Fitting a nanobody to a phage terminase subunit

How does a binder cover an oily patch when the ground around it is charged? That was the problem posed by this site on the P27 family phage terminase small subunit. Its helices presented leucines, a phenylalanine and a methionine, bordered by glutamates and arginines, and a neighbouring loop mixed leucines with acidic residues.

The target sequence: MKNSEKTPKPPQNLSLSARKAWKTLILEYQIEDAAGLRLLGEFCHALDRAEEARAKIRDEGTTFKDRFGQLRENPSVAVERGSVQTMLACLKSLNLDLEPLQPRPGRPPGK

The starting nanobody: QVQLVESGGGMVQPGGSLRLSCAASGFRFSLYLMAWVRRAPGKGPEWVSTISGLVGETYYADSVKGRFTISRDNAKNTLYLQMNSLKPEDTALYYCARGRPLGLFLSLSDVVYWGQGTQVTVSS

A model of the two together, with the target as the first chain:
Amino acid sequence: MKNSEKTPKPPQNLSLSARKAWKTLILEYQIEDAAGLRLLGEFCHALDRAEEARAKIRDEGTTFKDRFGQLRENPSVAVERGSVQTMLACLKSLNLDLEPLQPRPGRPPGK
Amino acid sequence: QVQLVESGGGMVQPGGSLRLSCAASGFRFSLYLMAWVRRAPGKGPEWVSTISGLVGETYYADSVKGRFTISRDNAKNTLYLQMNSLKPEDTALYYCARGRPLGLFLSLSDVVYWGQGTQVTVSS
């Protein structure tokens, strides 16, 4: 039986890219427990929001002028920032080591 | 430790092409937006292009849009920059750059680490 056939199903309503991230992160970091999978689901939904916001920022710029000529922040900037904060909180709760402090064989993810 | 090692630079005539590579180690490469930054002679650094780790979304400075293509291979921990239609103003030392984890990376203020760079020279 192939390992990919036993990968837990991703949450509903993820983009194809976020489903790929779900599978990649489970396999790369060996996330298997229910609490870890719930956190990964939150991470993947935040990833979708962040990427959607980044696309809007790319298309519209980080600012715009309102009807009074004043420069205003694009609302997508706040969405991107909040989504990244959610993703970082999820990784921290998953105990993923983003920058190992010392070289060591195998750090377990997620507990 | 974070290491970023660039290669692939060289001399080329205007209109030519080069492909830069960056070998990365010491961090979970797939979780980072990676970027190319360049420094032209006598000028400060300039952000060139960014690619997200998990989704592969790409972003370009207006000055290179349509001519440069950023890509990555997460299995090999390698970042690439394909540079086509090169101009003399593209002459610079090109750095592979890494930002904060998962953070937006569209400007120099987002750079946390970079390598030693690879020289690209475009002259007739």
């Amino acid at each position: 039986m192939k390992n990919s056939e036993k990968t837990p199903k991703p949450p509903q309503n993820l983009s194809l890219s976020a489903r790929k991230a779900w599978k990649t992160l489970i396999l790369e970091y060996q996330i298997e427990d229910a609490a870890g999978l719930r956190l990964l689901g939150e991470f993947c939904h935040a990833l979708d929001r962040a990427e959607e916001a980044r696309a809007k920022i790319r298309d519209e710029g980080t600012t715009f002028k309102d009807r009074f000529g004043q420069l205003r922040e694009n609302p997508s900037v706040a969405v991107e920032r909040g989504s990244v904060q959610t993703m970082l909180a999820c990784l921290k709760s998953l105990n993923l080591d983003l920058e190992p402090l010392q070289p060591r064989p195998g750090r377990p993810p997620g507990k | 430790q974070v290491q970023l090692v660039e290669s692939g630079g060289g001399m080329v005539q205007p209109g030519g092409s080069l492909r830069l590579s960056c070998a990365a180690s010491g961090f979970r490469f797939s979780l980072y937006l990676m970027a190319w930054v360049r420094r032209a002679p006598g000028k400060g650094p300039e952000w060139v292009s960014t690619i997200s780790g998990l989704v592969g979304e790409t972003y370009y400075a207006d000055s290179v849009k349509g001519r440069f293509t950023i890509s990555r291979d997460n299995a090999k921990n390698t970042l690439y920059l394909q540079m086509n239609s090169l101009k003399p103003e593209d002459t610079a030392l090109y750095y592979c750059a890494r930002g904060r984890p998962l953070g937006l990376f569209l400007s120099l203020s987002d750079v946390v680490y970079w390598g030693q760079g690879t020289q690209v020279t475009v002259s007739s």

All structures and binding effects here were computed, and experiments would be needed to confirm them. Residues are numbered sequentially along each chain, with no antibody numbering scheme.

The starting binder used all three of its binding loops. CDR1 lay by target E28, Y29 and L98, CDR2 by target L47, E51 and R58, and CDR3 by target F43, M87 and L88. Each design made one swap in the incumbent, the best binder so far, and was compared with it.

1. The first design swapped a CDR3 leucine for glycine, L102G, and the predicted effect was strongly negative. Binder L102 had nestled among target F43, M87, L88 and L91, with its backbone hydrogen-bonded to target R54. The glycine variant could not be placed reliably on the target. Glycine can still form backbone hydrogen bonds, so the likelier costs were the missing hydrophobic side chain and a floppier loop.

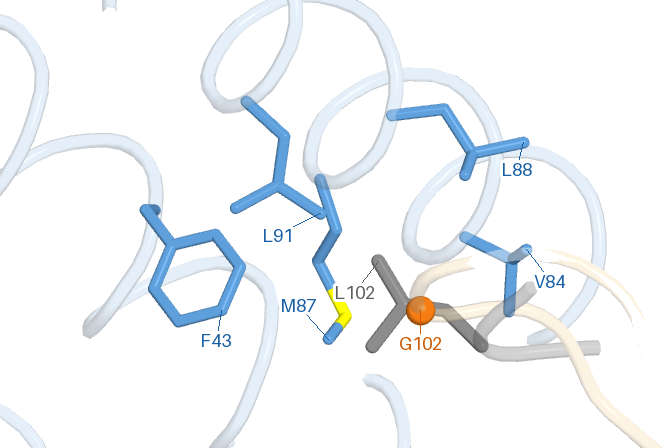
Binder swap L102G, with the old side chain in gray, the new residue in orange, and target F43, V84, M87, L88 and L91 in blue. Here and below, any dashes link polar atoms that lie close in one sampled model; the text goes by what most predictions agree on, which may be fewer bonds.

2. Next door, P101V was expected to hurt. The binder's proline had rested against target L88 and L98, and with valine there the binding geometry was uncertain. Both residues are small and nonpolar, but proline also restrains the backbone, which may have helped shape CDR3. The starting binder remained the incumbent.

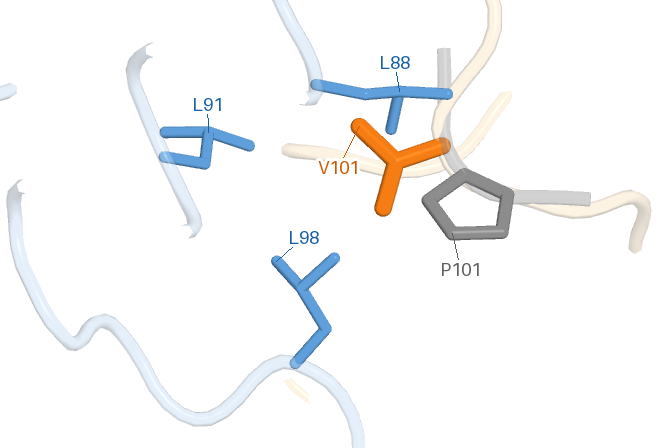
Binder swap P101V, laid onto the earlier design's pose, with target L88, L91 and L98.

3. In CDR1, L31F had a positive predicted effect. Binder L31 had touched only target L98, whereas phenylalanine also reached target L25, Y29 and L91. The larger, flat side chain probably filled this hydrophobic space more completely. Binder R28 gained a hydrogen bond to target Y29 and contact with target L98. Meanwhile, binder S30 lost its hydrogen bond to target E28, binder L54 its contact with target A21, and binder E57 its salt bridge to target R58. This design became the incumbent.

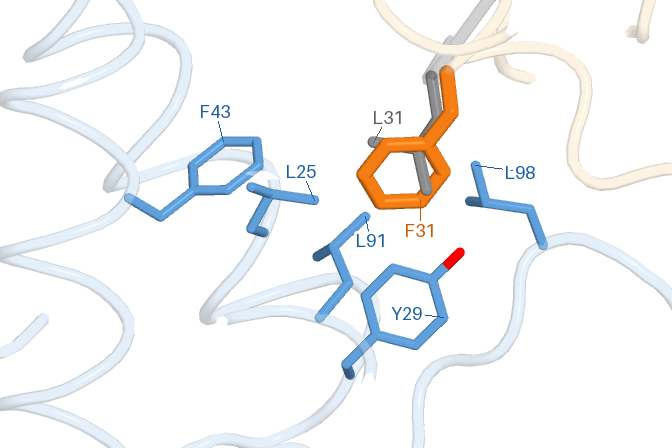
Binder swap L31F among target L25, Y29, F43, L91 and L98.

4. The CDR2 swap E57T was expected to help. Binder E57 had sat close to target E51, putting negative charge beside negative charge. Threonine, shorter and neutral, hydrogen-bonded to that glutamate, so a repulsion seemed to have become an attraction. The backbone of binder L104 also regained a hydrogen bond to target E80. T57 was carried forward alongside F31.

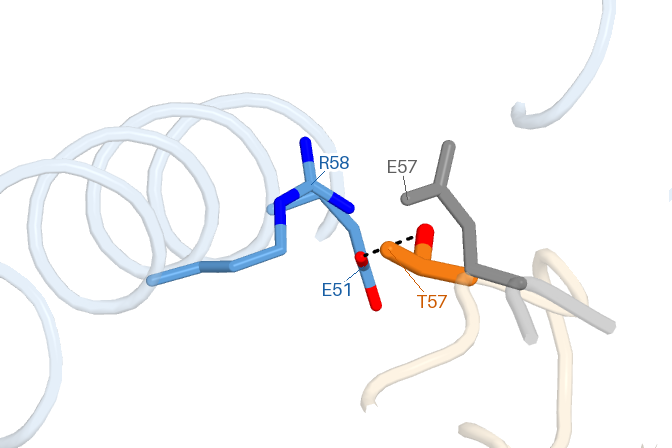
Binder swap E57T beside target E51 and R58.

5. For L106F, in CDR3, the predicted effect was negative. Binder L106 had only grazed target I57, and phenylalanine found no lasting partner. The binder shifted, its R28, S30 and Y32 picking up contacts with target L96, E28 and E99, respectively. In exchange, binder L33 and P101 came away from target R54 and L88, and binder T57 lost its hydrogen bond to target E51. Those losses may have outweighed the gains, and leucine stayed.

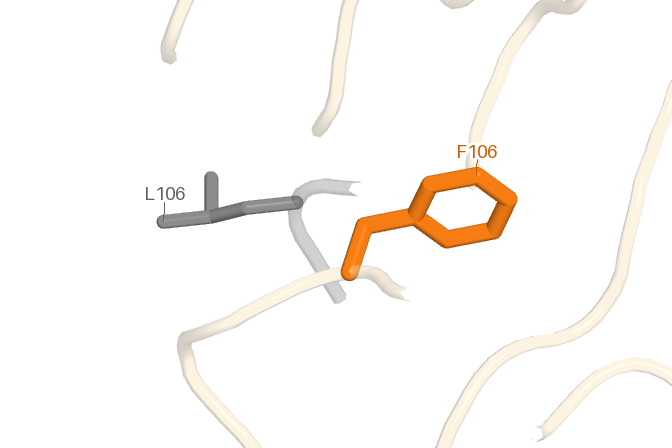
Binder swap L106F, with the old binder laid onto the new pose and no target residue near enough to draw.

6. Back in CDR1, the predicted effect of S30R was positive. In the incumbent, binder S30 scarcely reached target E28. Arginine formed a salt bridge with it, plausibly because it supplied both length and the opposite charge. Binder L102 also gained contact with target L98, while binder R28 stopped leaning on target Y29. The new incumbent carried R30, F31 and T57.

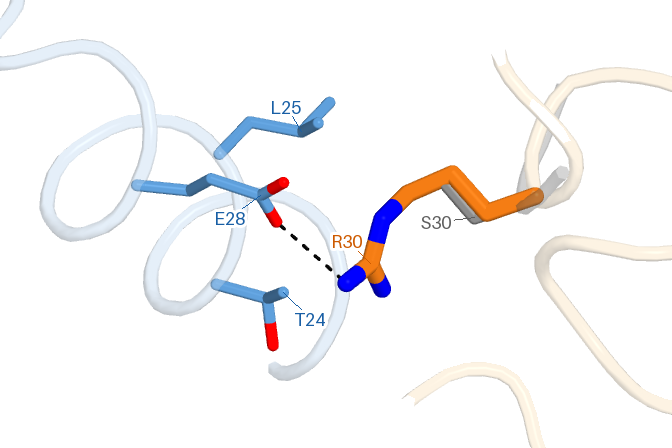
Binder swap S30R near target T24, L25 and E28.

7. V55H, in CDR2, was expected to hurt badly. Binder V55 had fitted against target S17, L47 and E51, and the histidine design yielded no dependable arrangement of the complex. A larger, more polar ring probably suited this spot less well than a compact hydrocarbon did. The incumbent stood.

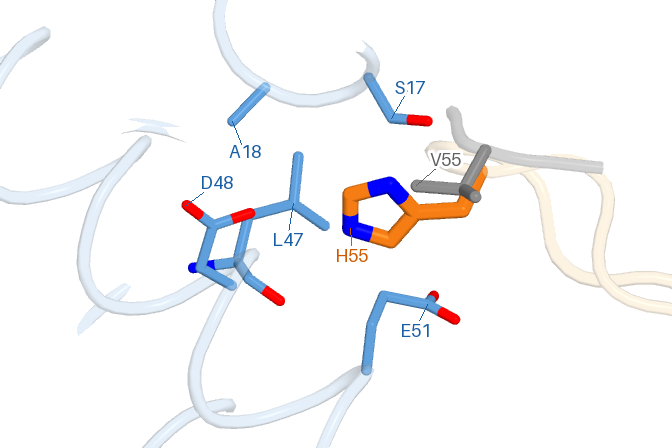
Binder swap V55H, laid onto the earlier design's pose, with target S17, A18, L47, D48 and E51.

8. Returning to binder position 57, T57Y had a large negative predicted effect. Threonine had been hydrogen-bonded to target E51, but with tyrosine it was unclear how the binder would sit. Both residues carry a hydroxyl, yet tyrosine holds it at the far end of a bulky ring, so size and reach were the likely problems. Threonine was retained.

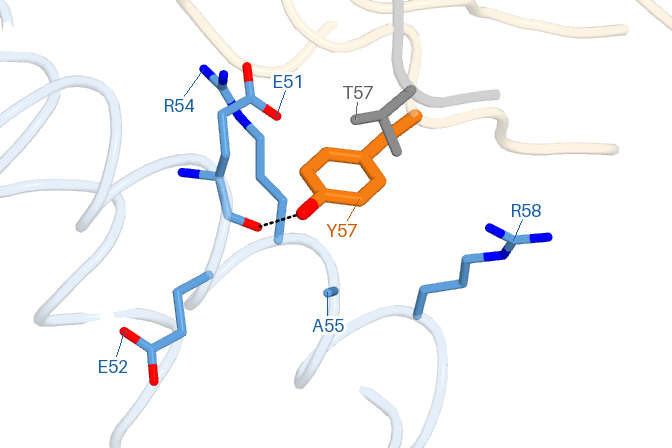
Binder swap T57Y with target E51, E52, R54, A55 and R58.

9. L102G was tried on the updated incumbent, and it was again expected to do substantial harm. Here binder L102 had lain against target F43, M87, L88 and L98, keeping its backbone bond to target R54. With glycine, no trustworthy placement emerged. The gains in the other loops apparently could not make up for this leucine, and the swap was dropped.

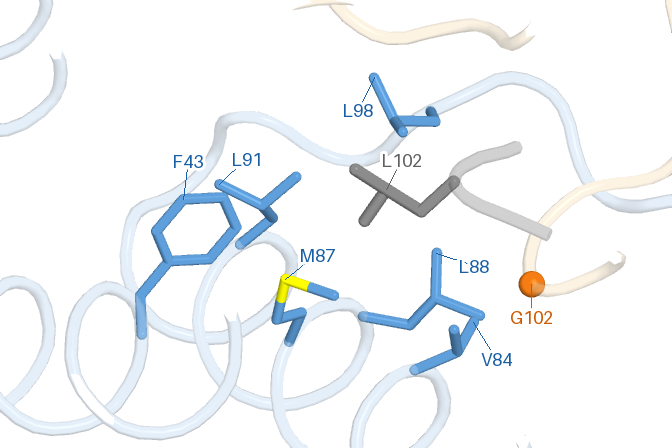
Binder swap L102G, laid onto the earlier design's pose, among target F43, V84, M87, L88, L91 and L98.

10. With L106W, the predicted effect was negative. Tryptophan gave up the binder leucine's glancing touch on target I57 and made no persistent contact of its own, although binder Y32 gained contact with target L98. As with phenylalanine, a larger ring brought no extra packing at this position. The contacts did not clearly explain the penalty, and the incumbent was unchanged.

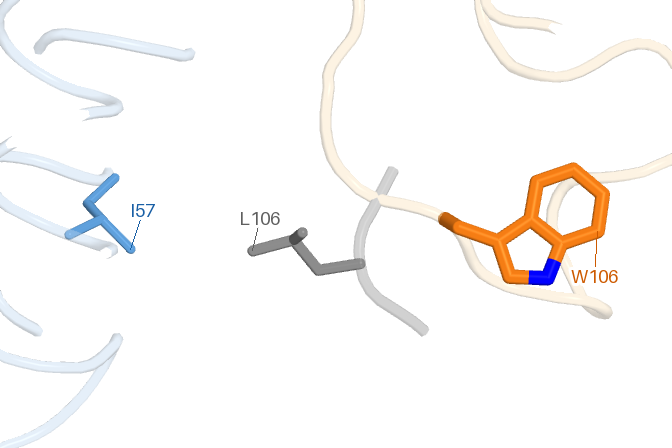
Binder swap L106W with target I57.

11. Further along CDR3, L108V was expected to help. Neither leucine nor valine kept up any contact with the target, so the interface offered no explanation. An effect on the loop's own shape was possible, though only as conjecture. V108 joined R30, F31 and T57 in the incumbent.

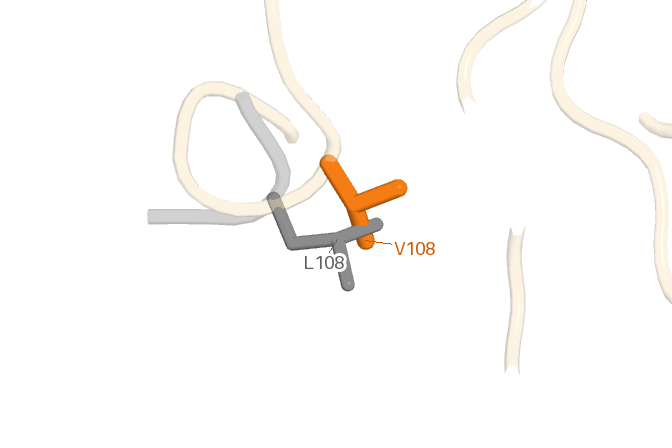
Binder swap L108V, with no target residue close enough to be drawn.

12. P101V, repeated on this newer incumbent, had a negative predicted effect. Binder P101 had touched target L88, L98 and E99, of which valine kept only L98, and binder F31 lost contact with target F43. Target R58 gained a salt bridge from binder D62 and packing from binder L106, but these seemingly did not compensate. Proline appeared to fit this surface better, and it stayed.

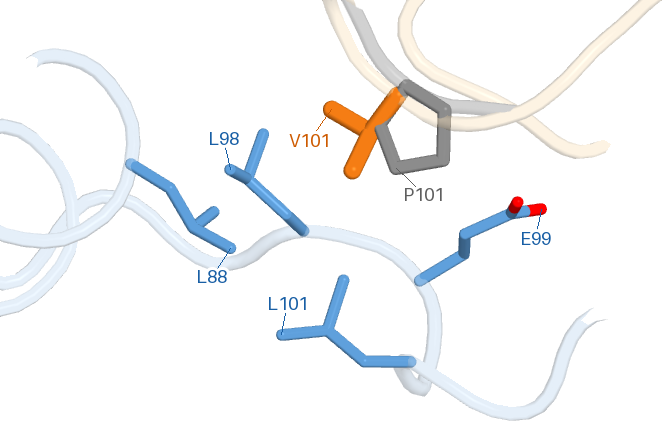
Binder swap P101V near target L88, L98, E99 and L101.

13. The predicted effect of V55N was strongly negative. Asparagine still met target S17 and E51 but lost the valine's contact with target L47. The binder also moved, separating its F31 from target F43 and its P101 from target L88. Asparagine is close to valine in size, so bulk alone was an unlikely cause. Taken with histidine, it suggested a need for a nonpolar partner for target L47. Valine was kept.

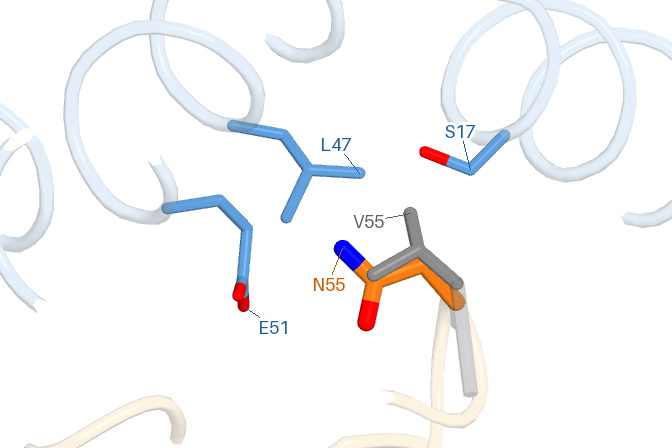
Binder swap V55N beside target S17, L47 and E51.

14. Made once more, now alongside V108, L102G was expected to hurt severely. Binder L102 had packed against target F43, M87 and L88 and hydrogen-bonded through its backbone to target R54. The glycine design again lacked a credible bound position and was set aside. The same result in each background supported reading this leucine as a hydrophobic anchor.

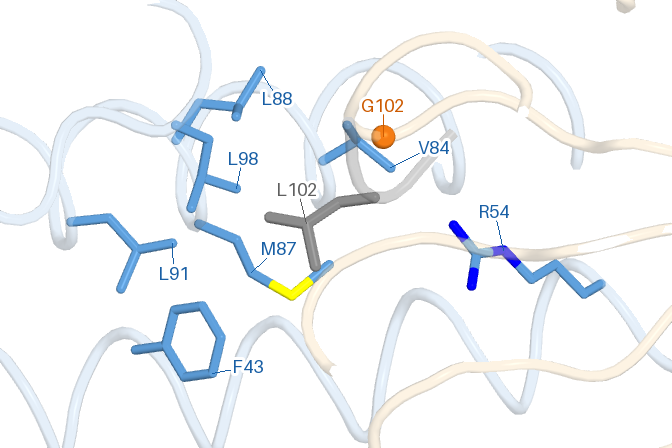
Binder swap L102G, laid onto the earlier design's pose, with target F43, R54, V84, M87, L88, L91 and L98.

15. In CDR2, S52V produced a large negative predicted effect. Binder S52 had only brushed target E51, while valine held no stable contact and the binder changed position on the target. So faint a contact hardly explained the size of the loss. Perhaps the small polar serine supported a loop shape that branched, nonpolar valine disturbed. The incumbent kept its serine.

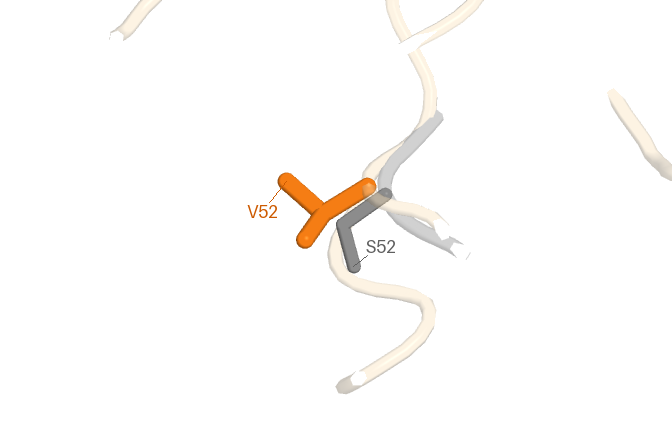
Binder swap S52V, with the old binder laid onto the new pose and no target residue within drawing range.

16. The CDR1 swap R30Y was expected to hurt. Tyrosine lay against target L25 and E28 and hydrogen-bonded to the latter, and binder L104 gained packing with target E80. What disappeared was the salt bridge from binder R30 to target E28. Since arginine outranked both serine and tyrosine, its charge probably mattered more here than added surface contact, and it remained in place.

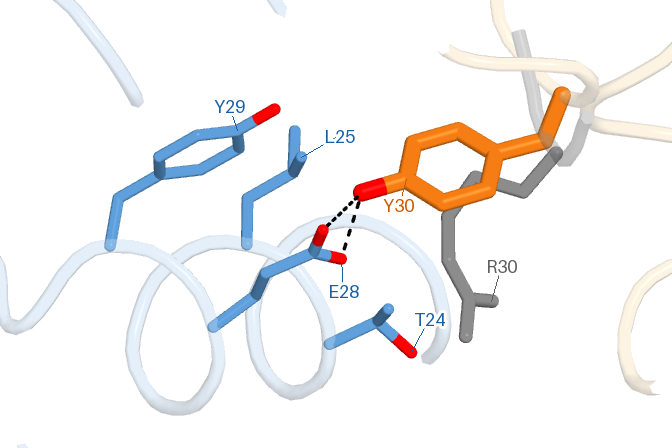
Binder swap R30Y near target T24, L25, E28 and Y29.

17. For P101N, in CDR3, the predicted effect was heavily negative. Binder P101 had sat against target L88, L98 and E99, and the asparagine design could not be positioned with any certainty. Valine had removed the ring but stayed nonpolar. Asparagine also brought a polar amide to a spot facing leucines, which may explain its larger penalty. The incumbent held.

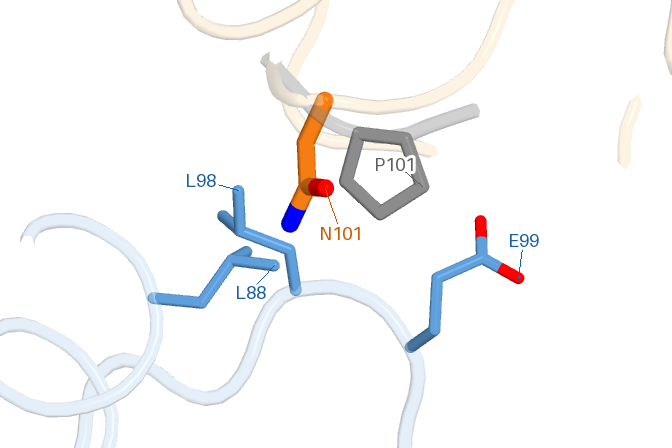
Binder swap P101N, laid onto the earlier design's pose, with target L88, L98 and E99.

The best design overall carried S30R, L31F, E57T and L108V. It ranked far above the start in predicted binding, and its interface was modelled with confidence.

Its sequence: QVQLVESGGGMVQPGGSLRLSCAASGFRFRFYLMAWVRRAPGKGPEWVSTISGLVGTTYYADSVKGRFTISRDNAKNTLYLQMNSLKPEDTALYYCARGRPLGLFLSVSDVVYWGQGTQVTVSS

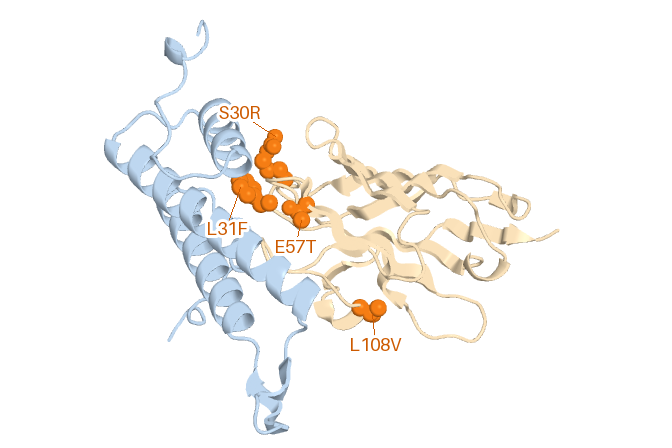
The whole final complex, with the target in pale blue, the binder in pale orange, and the side chains that differ from the start as orange spheres.

What, then, did this target want from a binder? Against its hydrophobic surface, the predictions favored nonpolar side chains of particular shapes. These were a leucine at binder position 102 against target F43, M87 and L88, a proline at 101 against target L88 and L98, and a phenylalanine at 31 spanning target L25, Y29, F43, L91 and L98. At binder position 55, they favored a compact valine beside target L47.

Along the charged border, they favored a long, positive side chain at binder position 30 to pair with target E28, and a small, neutral hydrogen-bond donor at 57 for target E51. Binder R28, Y32, L33, L54, Y59 and L104 also made contacts in the final model, and binder R98 formed a salt bridge with target E99, but no swap tested those positions. Even where direct contact was faint or absent, the predictions preferred serine at binder position 52, leucine at 106 and valine at 108.

The choices they disfavored in the binder were glycine at 102, replacing the proline at 101, polar residues at 55, an acid or a bulky ring at 57, and giving up the charge at 30. They also counted against valine at 52 and aromatic rings at 106. Extra bulk was expected to help only where the target offered both room and matching chemistry.